The target was the bleomycin resistance protein from Pseudomonadota.

Target sequence: MEHAAPLHATIPVLASLDLDESAAFYSGRLGFTVASRTDDYLIATRDGCELHFWLCGERHIAENTSCYARGDVRALHAEFTQRGLVLPPPVERPWGMRELYVHDPHGNLLKFGEQILTP

Starting nanobody, numbered sequentially along the chain: QVQLVESGGGLVQAGGSLRLACIASGRFSGVKYMAWFRQAPGKEREFVAAIHVYTGAAYYGESVKGRFTISRDNAKNTVYLQMNRLKPEDTAVYFCAAGAGTFYKDGKRDKNTFWGQGTQVTVSS

Predicted structure:
């Protein structure tokens, strides 16, 4: 059955224990721009991608939240390292993806992946 | 709340080896990384090595790559730093760190990172 109203995008919603800390990390360390900041919500954007953050009182929720973003993993690794993060080299996965993993200060996991192009 | 206790520091001659240990206790859930940082007198803390506590993936600062090895014993919540071919430049207080988040190169302290008290390593020529 075809869908009459297709989805246009999905947006990860991450848990933040402190929205100021999240804003500083994502803008300063990951190169996002803060698009909206209220008392209990934060929106950050980069390269047409969007992340939302809700103010959360439970650390374990943030520590178990993740999202996956596609991008140039080697370039992102170089940029994030230049912005002061300590990151291992990207990992090549058996399913043909090169991946980089970043945990924000509250334990949310950002996975960055790109398809490995074999000659 | 995690408490970290370092051990194994001391005086060693240049070219020698030393093994540091960091034992974590308390509320360990949510800790994804353990790391070693060091601070020489008059300098900022600098990253030495880190390990992902579940996968064992390890990574190193450029000045110690090839000489130092970080490893873990998950059964004891212990992380080790094997330091080989020590140089006088390695003289510093070595700190253990733990947290759920990715560490910063300069070891900036925040409320989300737990630190040990440090152990002195002195390398004489």
């Amino acid at each position: 059955m075809e869908h009459a109203a297709p989805l246009h995008a999905t947006i990860p919603v991450l848990a933040s224990l402190d929205l100021d800390e999240s804003a500083a990390f994502y803008s300063g360390r990951l190169g996002f721009t803060v698009a909206s900041r209220t008392d209990d919500y934060l929106i950050a954007t980069r390269d047409g991608c969007e992340l939302h953050f809700w103010l959360c009182g439970e650390r374990h929720i943030a520590e178990n939240t993740s999202c996956y973003a596609r991008g140039d993993v080697r370039a992102l690794h170089a940029e994030f390292t230049q912005r002061g993060l300590v990151l291992p080299p990207p990992v090549e996965r058996p399913w043909g993806m090169r991946e980089l993993y970043v945990h924000d200060p509250h334990g949310n996991l950002l996975k960055f992946g790109e398809q490995i192009l074999t000659p | 709340q995690v408490q970290l206790v370092e051990s194994g520091g001391g005086l060693v001659q240049a070219g020698g080896s030393l093994r540091l240990a960091c034992i974590a206790s308390g509320r360990f859930s949510g800790v994804k990384y353990m790391a070693w940082f060091r601070q020489a007198p008059g300098k900022e803390r600098e990253f030495v090595a880190a390990i992902h506590v579940y996968t064992g993936a390890a990574y190193y600062g450029e000045s110690v790559k090839g000489r130092f090895t970080i490893s873990r014993d998950n059964a004891k919540n212990t992380v080790y730093l094997q330091m080989n071919r020590l140089k006088p430049e390695d003289t510093a207080v070595y700190f253990c760190a733990a947290g759920a988040g990715t560490f910063y190169k300069d070891g900036k302290r925040d409320k989300n990172t737990f630190w040990g008290q440090g152990t002195q390593v002195t390398v004489s020529s």

All structures here were predicted, and every effect was computed from the modelled interface rather than measured.

The first mutant combined Gly30→Asp in the nanobody's CDR1 with Gly101→Pro in CDR3. Gly30 had grazed the target's Glu63, and Gly101 its His103 and Asp104. The pair was computed to be strongly unfavorable, and no reliable complex emerged. An acid near Glu63 or a stiffened CDR3 backbone could each have been responsible.

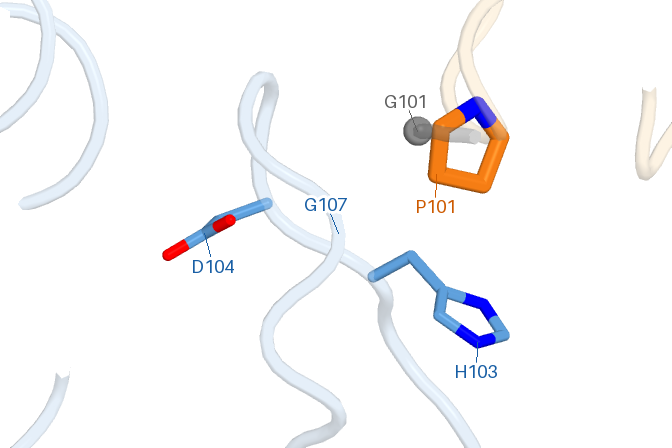
Gly101→Pro beside His103, Asp104 and Gly107, with the old side chain gray, the new one orange and target residues blue. Throughout, dashed lines are the polar contacts of just the one model drawn; the description keeps to bonds found in a majority of the models.

The next mutant paired Gly101→Leu with Tyr104→His, both in CDR3. The glycine had made little contact, whereas Tyr104 had rested against the target's helical Phe25 and Arg29 and its loop residue Leu85. This too was computed to be highly unfavorable, with no trustworthy pose. Leucine may have crowded the loop, or the smaller, more polar histidine may have covered that patch poorly.

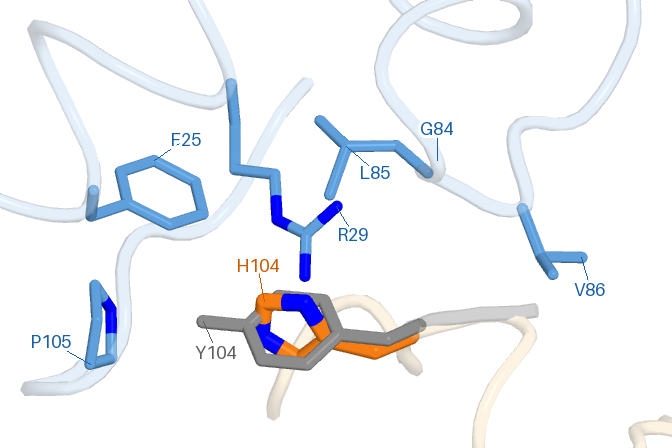
Tyr104→His near the target's Phe25, Arg29 and Leu85.

Tyr104→Trp came with Asn112→Thr. Besides the tyrosine's patch, this involved CDR3's hydrogen bonds from Asn112 to the target's Glu21 and Arg59, and its contact with Pro105. The computed effect was very unfavorable, and the nanobody could not be placed with confidence. Threonine is plausibly too short to bridge those partners, although the larger ring was an equal suspect.

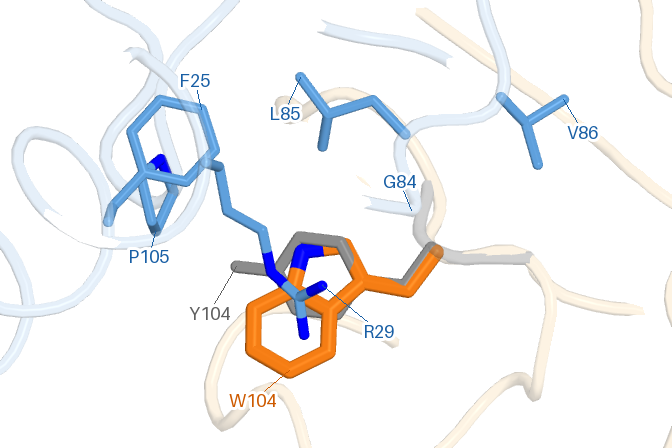
Tyr104→Trp with the target's Phe25, Arg29 and Leu85.

Lys105→Tyr and Asn112→Met followed, again in CDR3. Lys105 had lain along the target's Thr81, Gly84 and Val86, hydrogen bonding to the backbone of the first two, while Asn112 had linked Glu21 and Arg59. The mutant was computed to be sharply unfavorable and had no dependable pose. Methionine cannot reproduce an amide's hydrogen bonds, but losing the lysine may also have mattered.

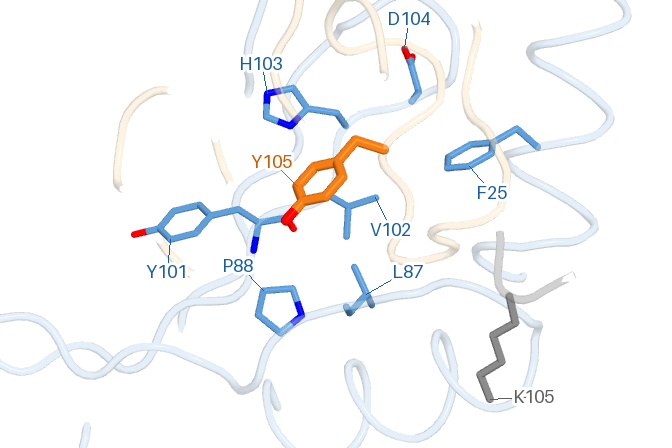
Lys105→Tyr overlaid on the earlier design's pose, with target residues including Phe25, Leu87 and Pro88.

Gly30→Arg was tried with Phe103→Val. Gly30 had only skimmed the target's Glu63, and Phe103, in CDR3, had formed a backbone hydrogen bond with its Val86. The combination was computed to be unfavorable. Arg30 made a salt bridge to Glu63 but approached the target's positive Arg59, and Val103 kept the backbone bond and packed on Val86. The nanobody's Tyr33 lost the target's His103, and its Thr102 traded Leu85 for Phe25, so the new contacts may not have repaid the shift.

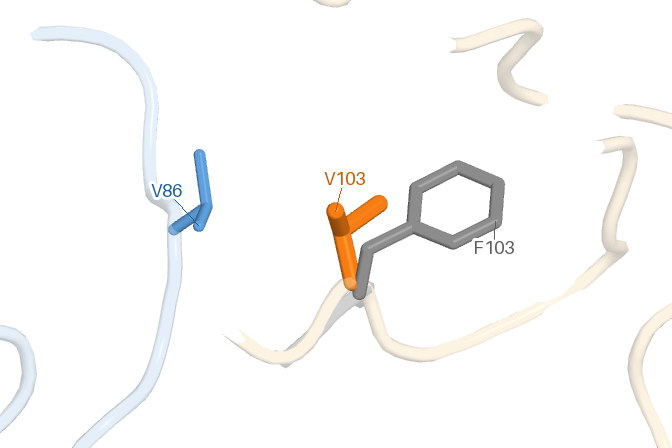
Phe103→Val next to the target's Val86.

Ala100→Arg was then tested alone, at a CDR3 position that had brushed the target's Glu63, His103, Asp104 and Gly107. It was computed to be about neutral. The arginine lay against the target's Arg59, where added packing and charge repulsion may have cancelled. The starting design remained the running best.

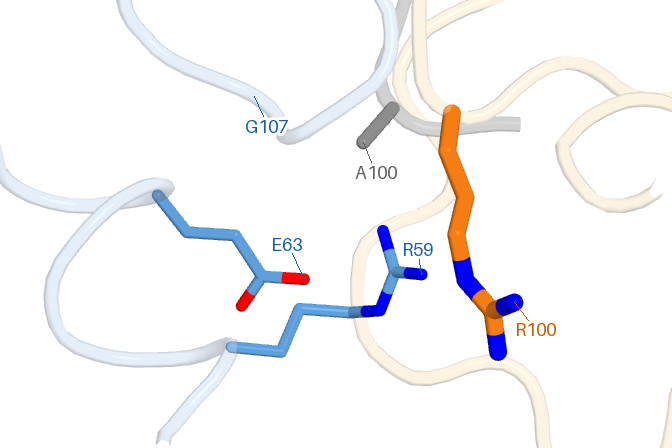
Ala100→Arg beside the target's Arg59, Glu63 and Gly107.

Another CDR3 mutant carried Thr102→Val and Asn112→Phe. Thr102 had touched the target's Leu85 and hydrogen bonded to the backbone of its His103, and Asn112 had bonded to Glu21 and Arg59. The pair was computed to be very unfavorable, leaving the pose uncertain. A bulky nonpolar ring between charged partners was a plausible cause, though it was not tested separately.

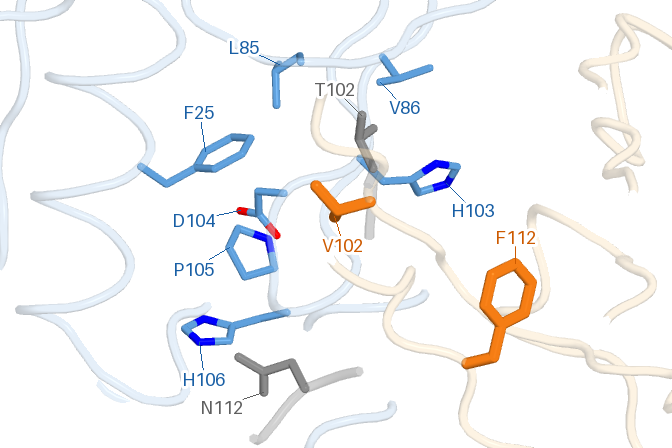
Thr102→Val and Asn112→Phe among target residues including Phe25, Leu85, His103 and Pro105.

Gly101→Asn and Tyr104→Ser returned to the glycine near the target's His103 and Asp104 and the ring covering Phe25, Arg29 and Leu85. The computed result was unfavorable. Asn101 reached the target's Pro105 and Ser104 hydrogen bonded to Arg29, but the ring's packing was gone. A small polar contact probably could not replace that broad surface.

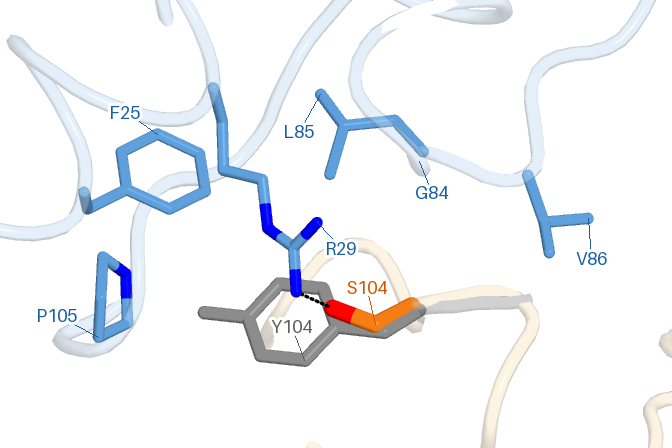
Tyr104→Ser facing the target's Phe25, Arg29 and Leu85.

The nanobody's Phe103→His stood alone, changing the residue whose backbone had paired with the target's Val86. It was computed to be strongly unfavorable, and no convincing complex was found. A backbone bond should tolerate many side chains, so the contacts did not explain this; perhaps a polar ring suited the nonpolar surroundings badly.

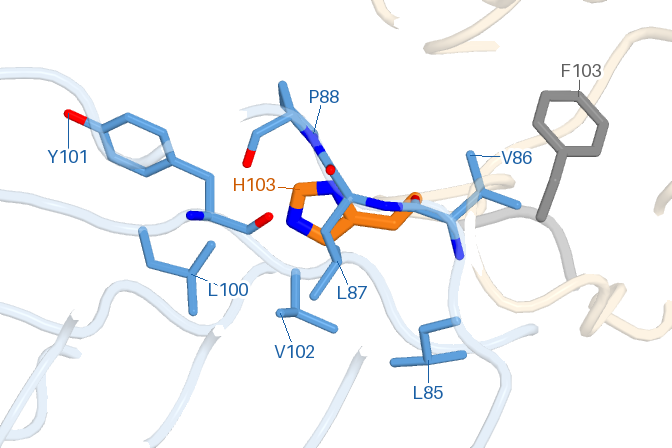
Phe103→His overlaid on the earlier design's pose, near the target's Leu85, Val86, Leu87 and Pro88.

Lys32→His, Phe103→Met and Asn112→Phe were made together. Lys32, in CDR1, had bonded to the backbone of the target's Glu63 and leaned on its His103; Phe103 had paired with Val86, and Asn112 with Glu21 and Arg59. The triple was computed to be highly unfavorable, without a reliable pose. Blame could not be divided, although every mutant replacing Asn112 had fared this way.

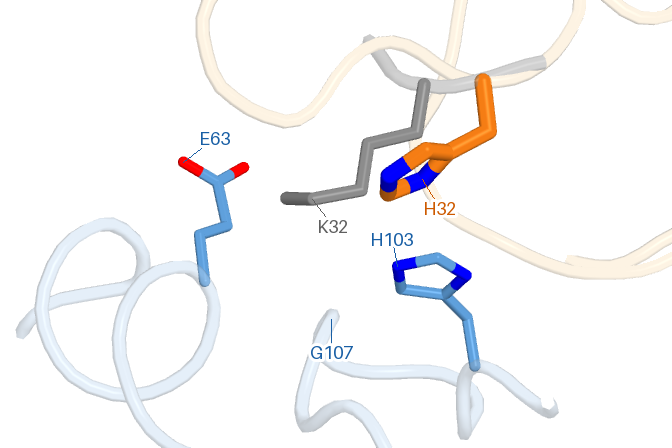
Lys32→His near the target's Glu63, His103 and Gly107.

His52→Phe altered a CDR2 residue that had scarcely reached His103 on a target strand. This substitution was computed to be favorable, and the mutant became the running best. Phe52 packed against that histidine, suggesting that a slightly larger, nonpolar ring filled a loose spot.

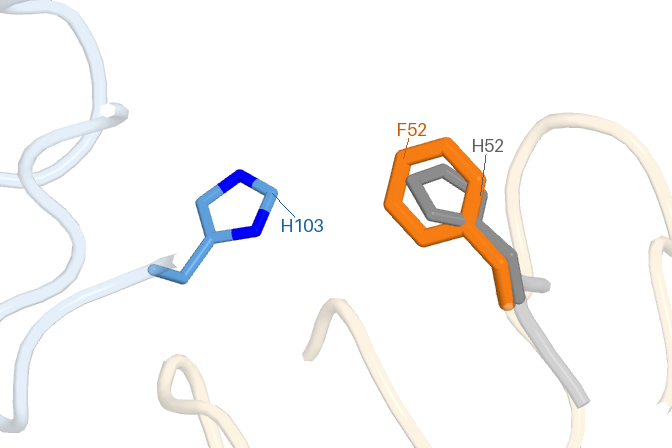
His52→Phe beside the target's His103.

With Phe52 in place, Gly101→Ser was combined with Tyr104→Trp. The glycine had still made only glancing contact, and the tyrosine had still covered the target's Phe25, Arg29 and Leu85. The effect was computed to be very unfavorable. Ser101 bonded to the backbone of the target's Asp104 and Pro105, but Trp104 retained only Arg29, and the nanobody's Lys111 lost its salt bridges to Asp18 and Glu21. Either substitution might have displaced CDR3.

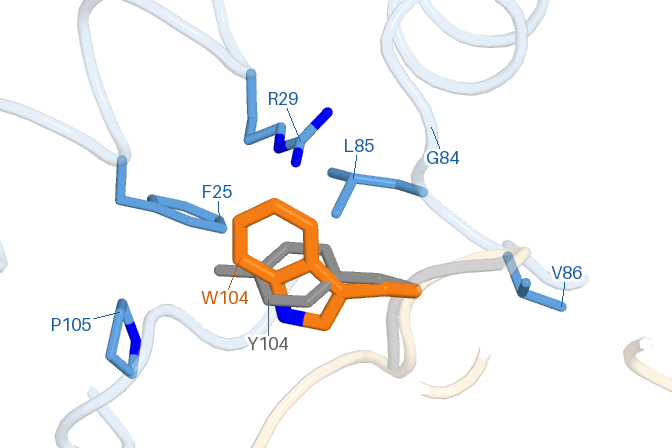
Tyr104→Trp with the target's Phe25, Arg29, Leu85 and Pro105.

Phe103→Leu next revisited the backbone partner of the target's Val86. On its own it was computed to be unfavorable. Leu103 kept the bond and packed on Val86, while Phe52 gained the target's Val86 and Pro88. However, the nanobody's Lys32 lost its bond to Glu63, and Tyr33 let go of the target's His103. In this setting, the CDR1 losses may have outweighed the extra packing.

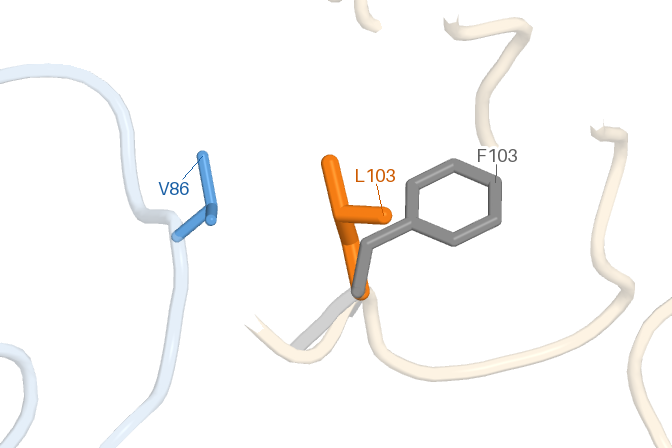
Phe103→Leu next to the target's Val86.

The following mutant joined Ala57→Ser in CDR2 with Ala100→Arg and Phe103→Leu. Ala57 had lacked a steady contact, Ala100 had grazed the target around Glu63, and Phe103 had paired with Val86. Together they were computed to be favorable, and all three entered the running best. Ser57 just reached the target's Pro88 and Pro89, Leu103 packed on Val86, and Phe52 spread across Val86, Leu87 and Pro88. Arg100 still adjoined Arg59 but now formed a salt bridge with Glu63. That bridge may have offset the same CDR1 losses seen with leucine alone, though no single substitution could claim the gain.

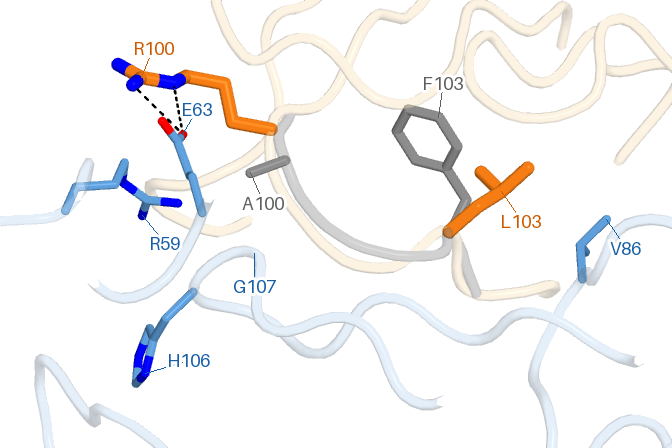
Ala100→Arg and Phe103→Leu with the target's Arg59, Glu63 and Val86.

Ser57→Leu was then paired with Thr102→Ile. The serine had skimmed the target's Pro88 and Pro89, and the threonine had packed on Phe25 and Leu85 while bonding to the backbone of His103. The computed outcome was strongly unfavorable. Leu57 packed on both prolines, and Ile102 touched Phe25, Asp104 and Pro105 but lost Leu85 and the hydrogen bond. The nanobody's Lys32 and Thr55 also lost contacts, so added bulk at either site may have pushed the surfaces out of register.

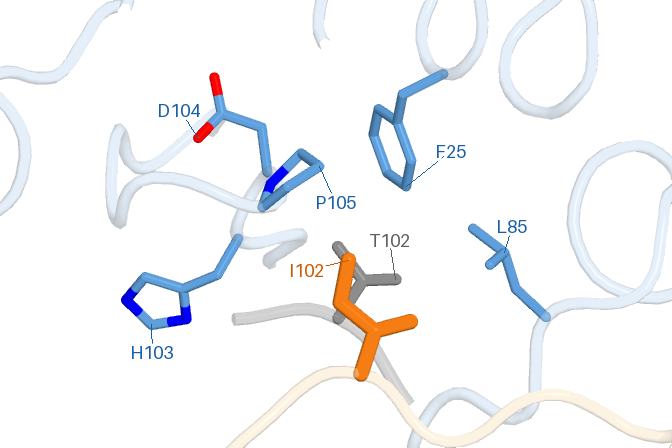
Thr102→Ile among the target's Phe25, Leu85, His103, Asp104 and Pro105.

Lys32→Arg changed only the CDR1 residue resting on the target's His103. Despite conserving charge, it was computed to be very unfavorable. Arg32 added a hydrogen bond to that histidine, and the nanobody's Tyr59 gained Pro88 and Pro89. Yet its Tyr54 came away from the target's Tyr101 and His103, and Phe52 from Leu87. The broader guanidinium group may have unseated the CDR2 rings.

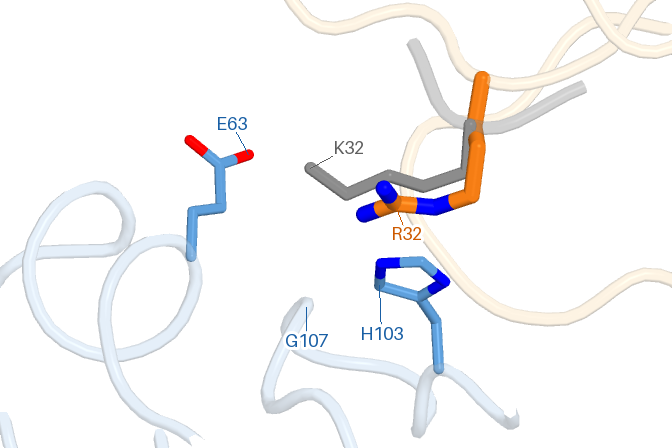
Lys32→Arg near the target's Glu63, His103 and Gly107.

Tyr59→Met in CDR2 was combined with Thr102→Val. The tyrosine had packed on the target's Val86, and the threonine had contacted Phe25, Leu85 and the His103 backbone. This mutant was computed to be favorable and became the running best. Met59 extended over Val86, Leu87 and Pro88, and Val102 gave up the hydrogen bond but sat against Phe25, Leu85 and Pro105. A few neighboring contacts faded, while Ser57 settled on Pro88. Flexible methionine and compact valine may both have suited these nonpolar surfaces, which would point to Asn112→Phe as the earlier problem in valine's company.

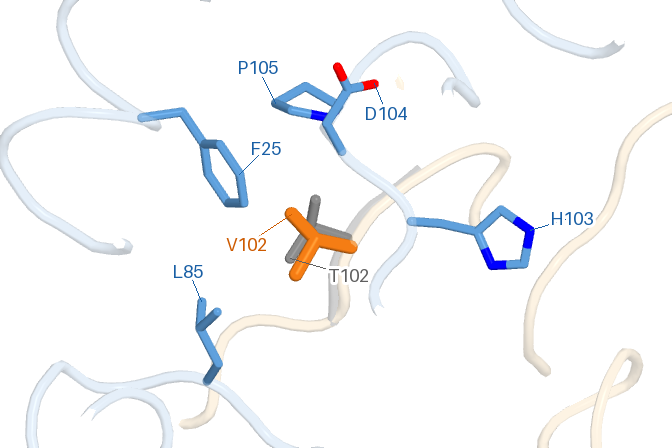
Thr102→Val among the target's Phe25, Leu85, His103, Asp104 and Pro105.

That mutant was the best overall, carrying His52→Phe, Ala57→Ser, Tyr59→Met, Ala100→Arg, Thr102→Val and Phe103→Leu. It was computed to be far more favorable than the start, with a confidently predicted interface.

Final sequence: QVQLVESGGGLVQAGGSLRLACIASGRFSGVKYMAWFRQAPGKEREFVAAIFVYTGSAMYGESVKGRFTISRDNAKNTVYLQMNRLKPEDTAVYFCAAGRGVLYKDGKRDKNTFWGQGTQVTVSS

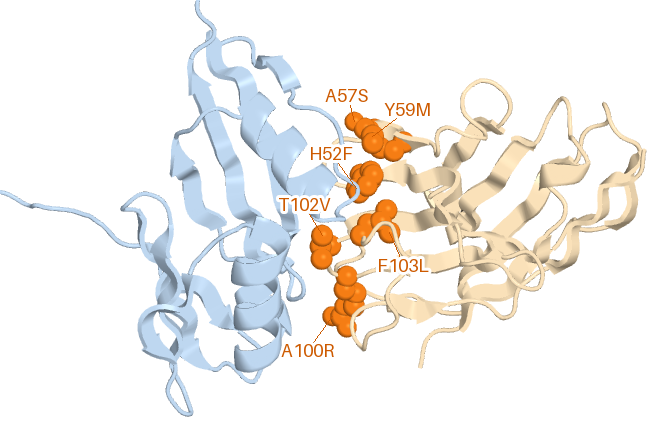
The whole final complex, with the target pale blue, the nanobody pale orange and side chains differing from the start as orange spheres.

For this target, the predictions favored nonpolar cover of the loop from Leu85 to Pro88, supplied by the nanobody's Phe47, Phe52, Met59 and Leu103, with backbone bonds from positions 103 and 105 to the target's Val86 and Gly84. They favored compact Val102 and aromatic Tyr104 against the target's Phe25 and Leu85, and Lys32 and Tyr54 against its His103. On the charged side, the preferred design kept Asn112 between the target's Glu21 and Arg59, Lys111 at Asp18, and Arg100 at Glu63. Arg100 and Leu103 were part of a gain only together and alongside Ser57.

The clearest things to avoid were arginine at nanobody position 32 and histidine at 103. Replacing Gly101, Tyr104 or Asn112 was always computed to be unfavorable, as was enlarging positions 57 and 102 together, although these changes were never tested singly. New contacts often brought no predicted benefit when established ones were lost.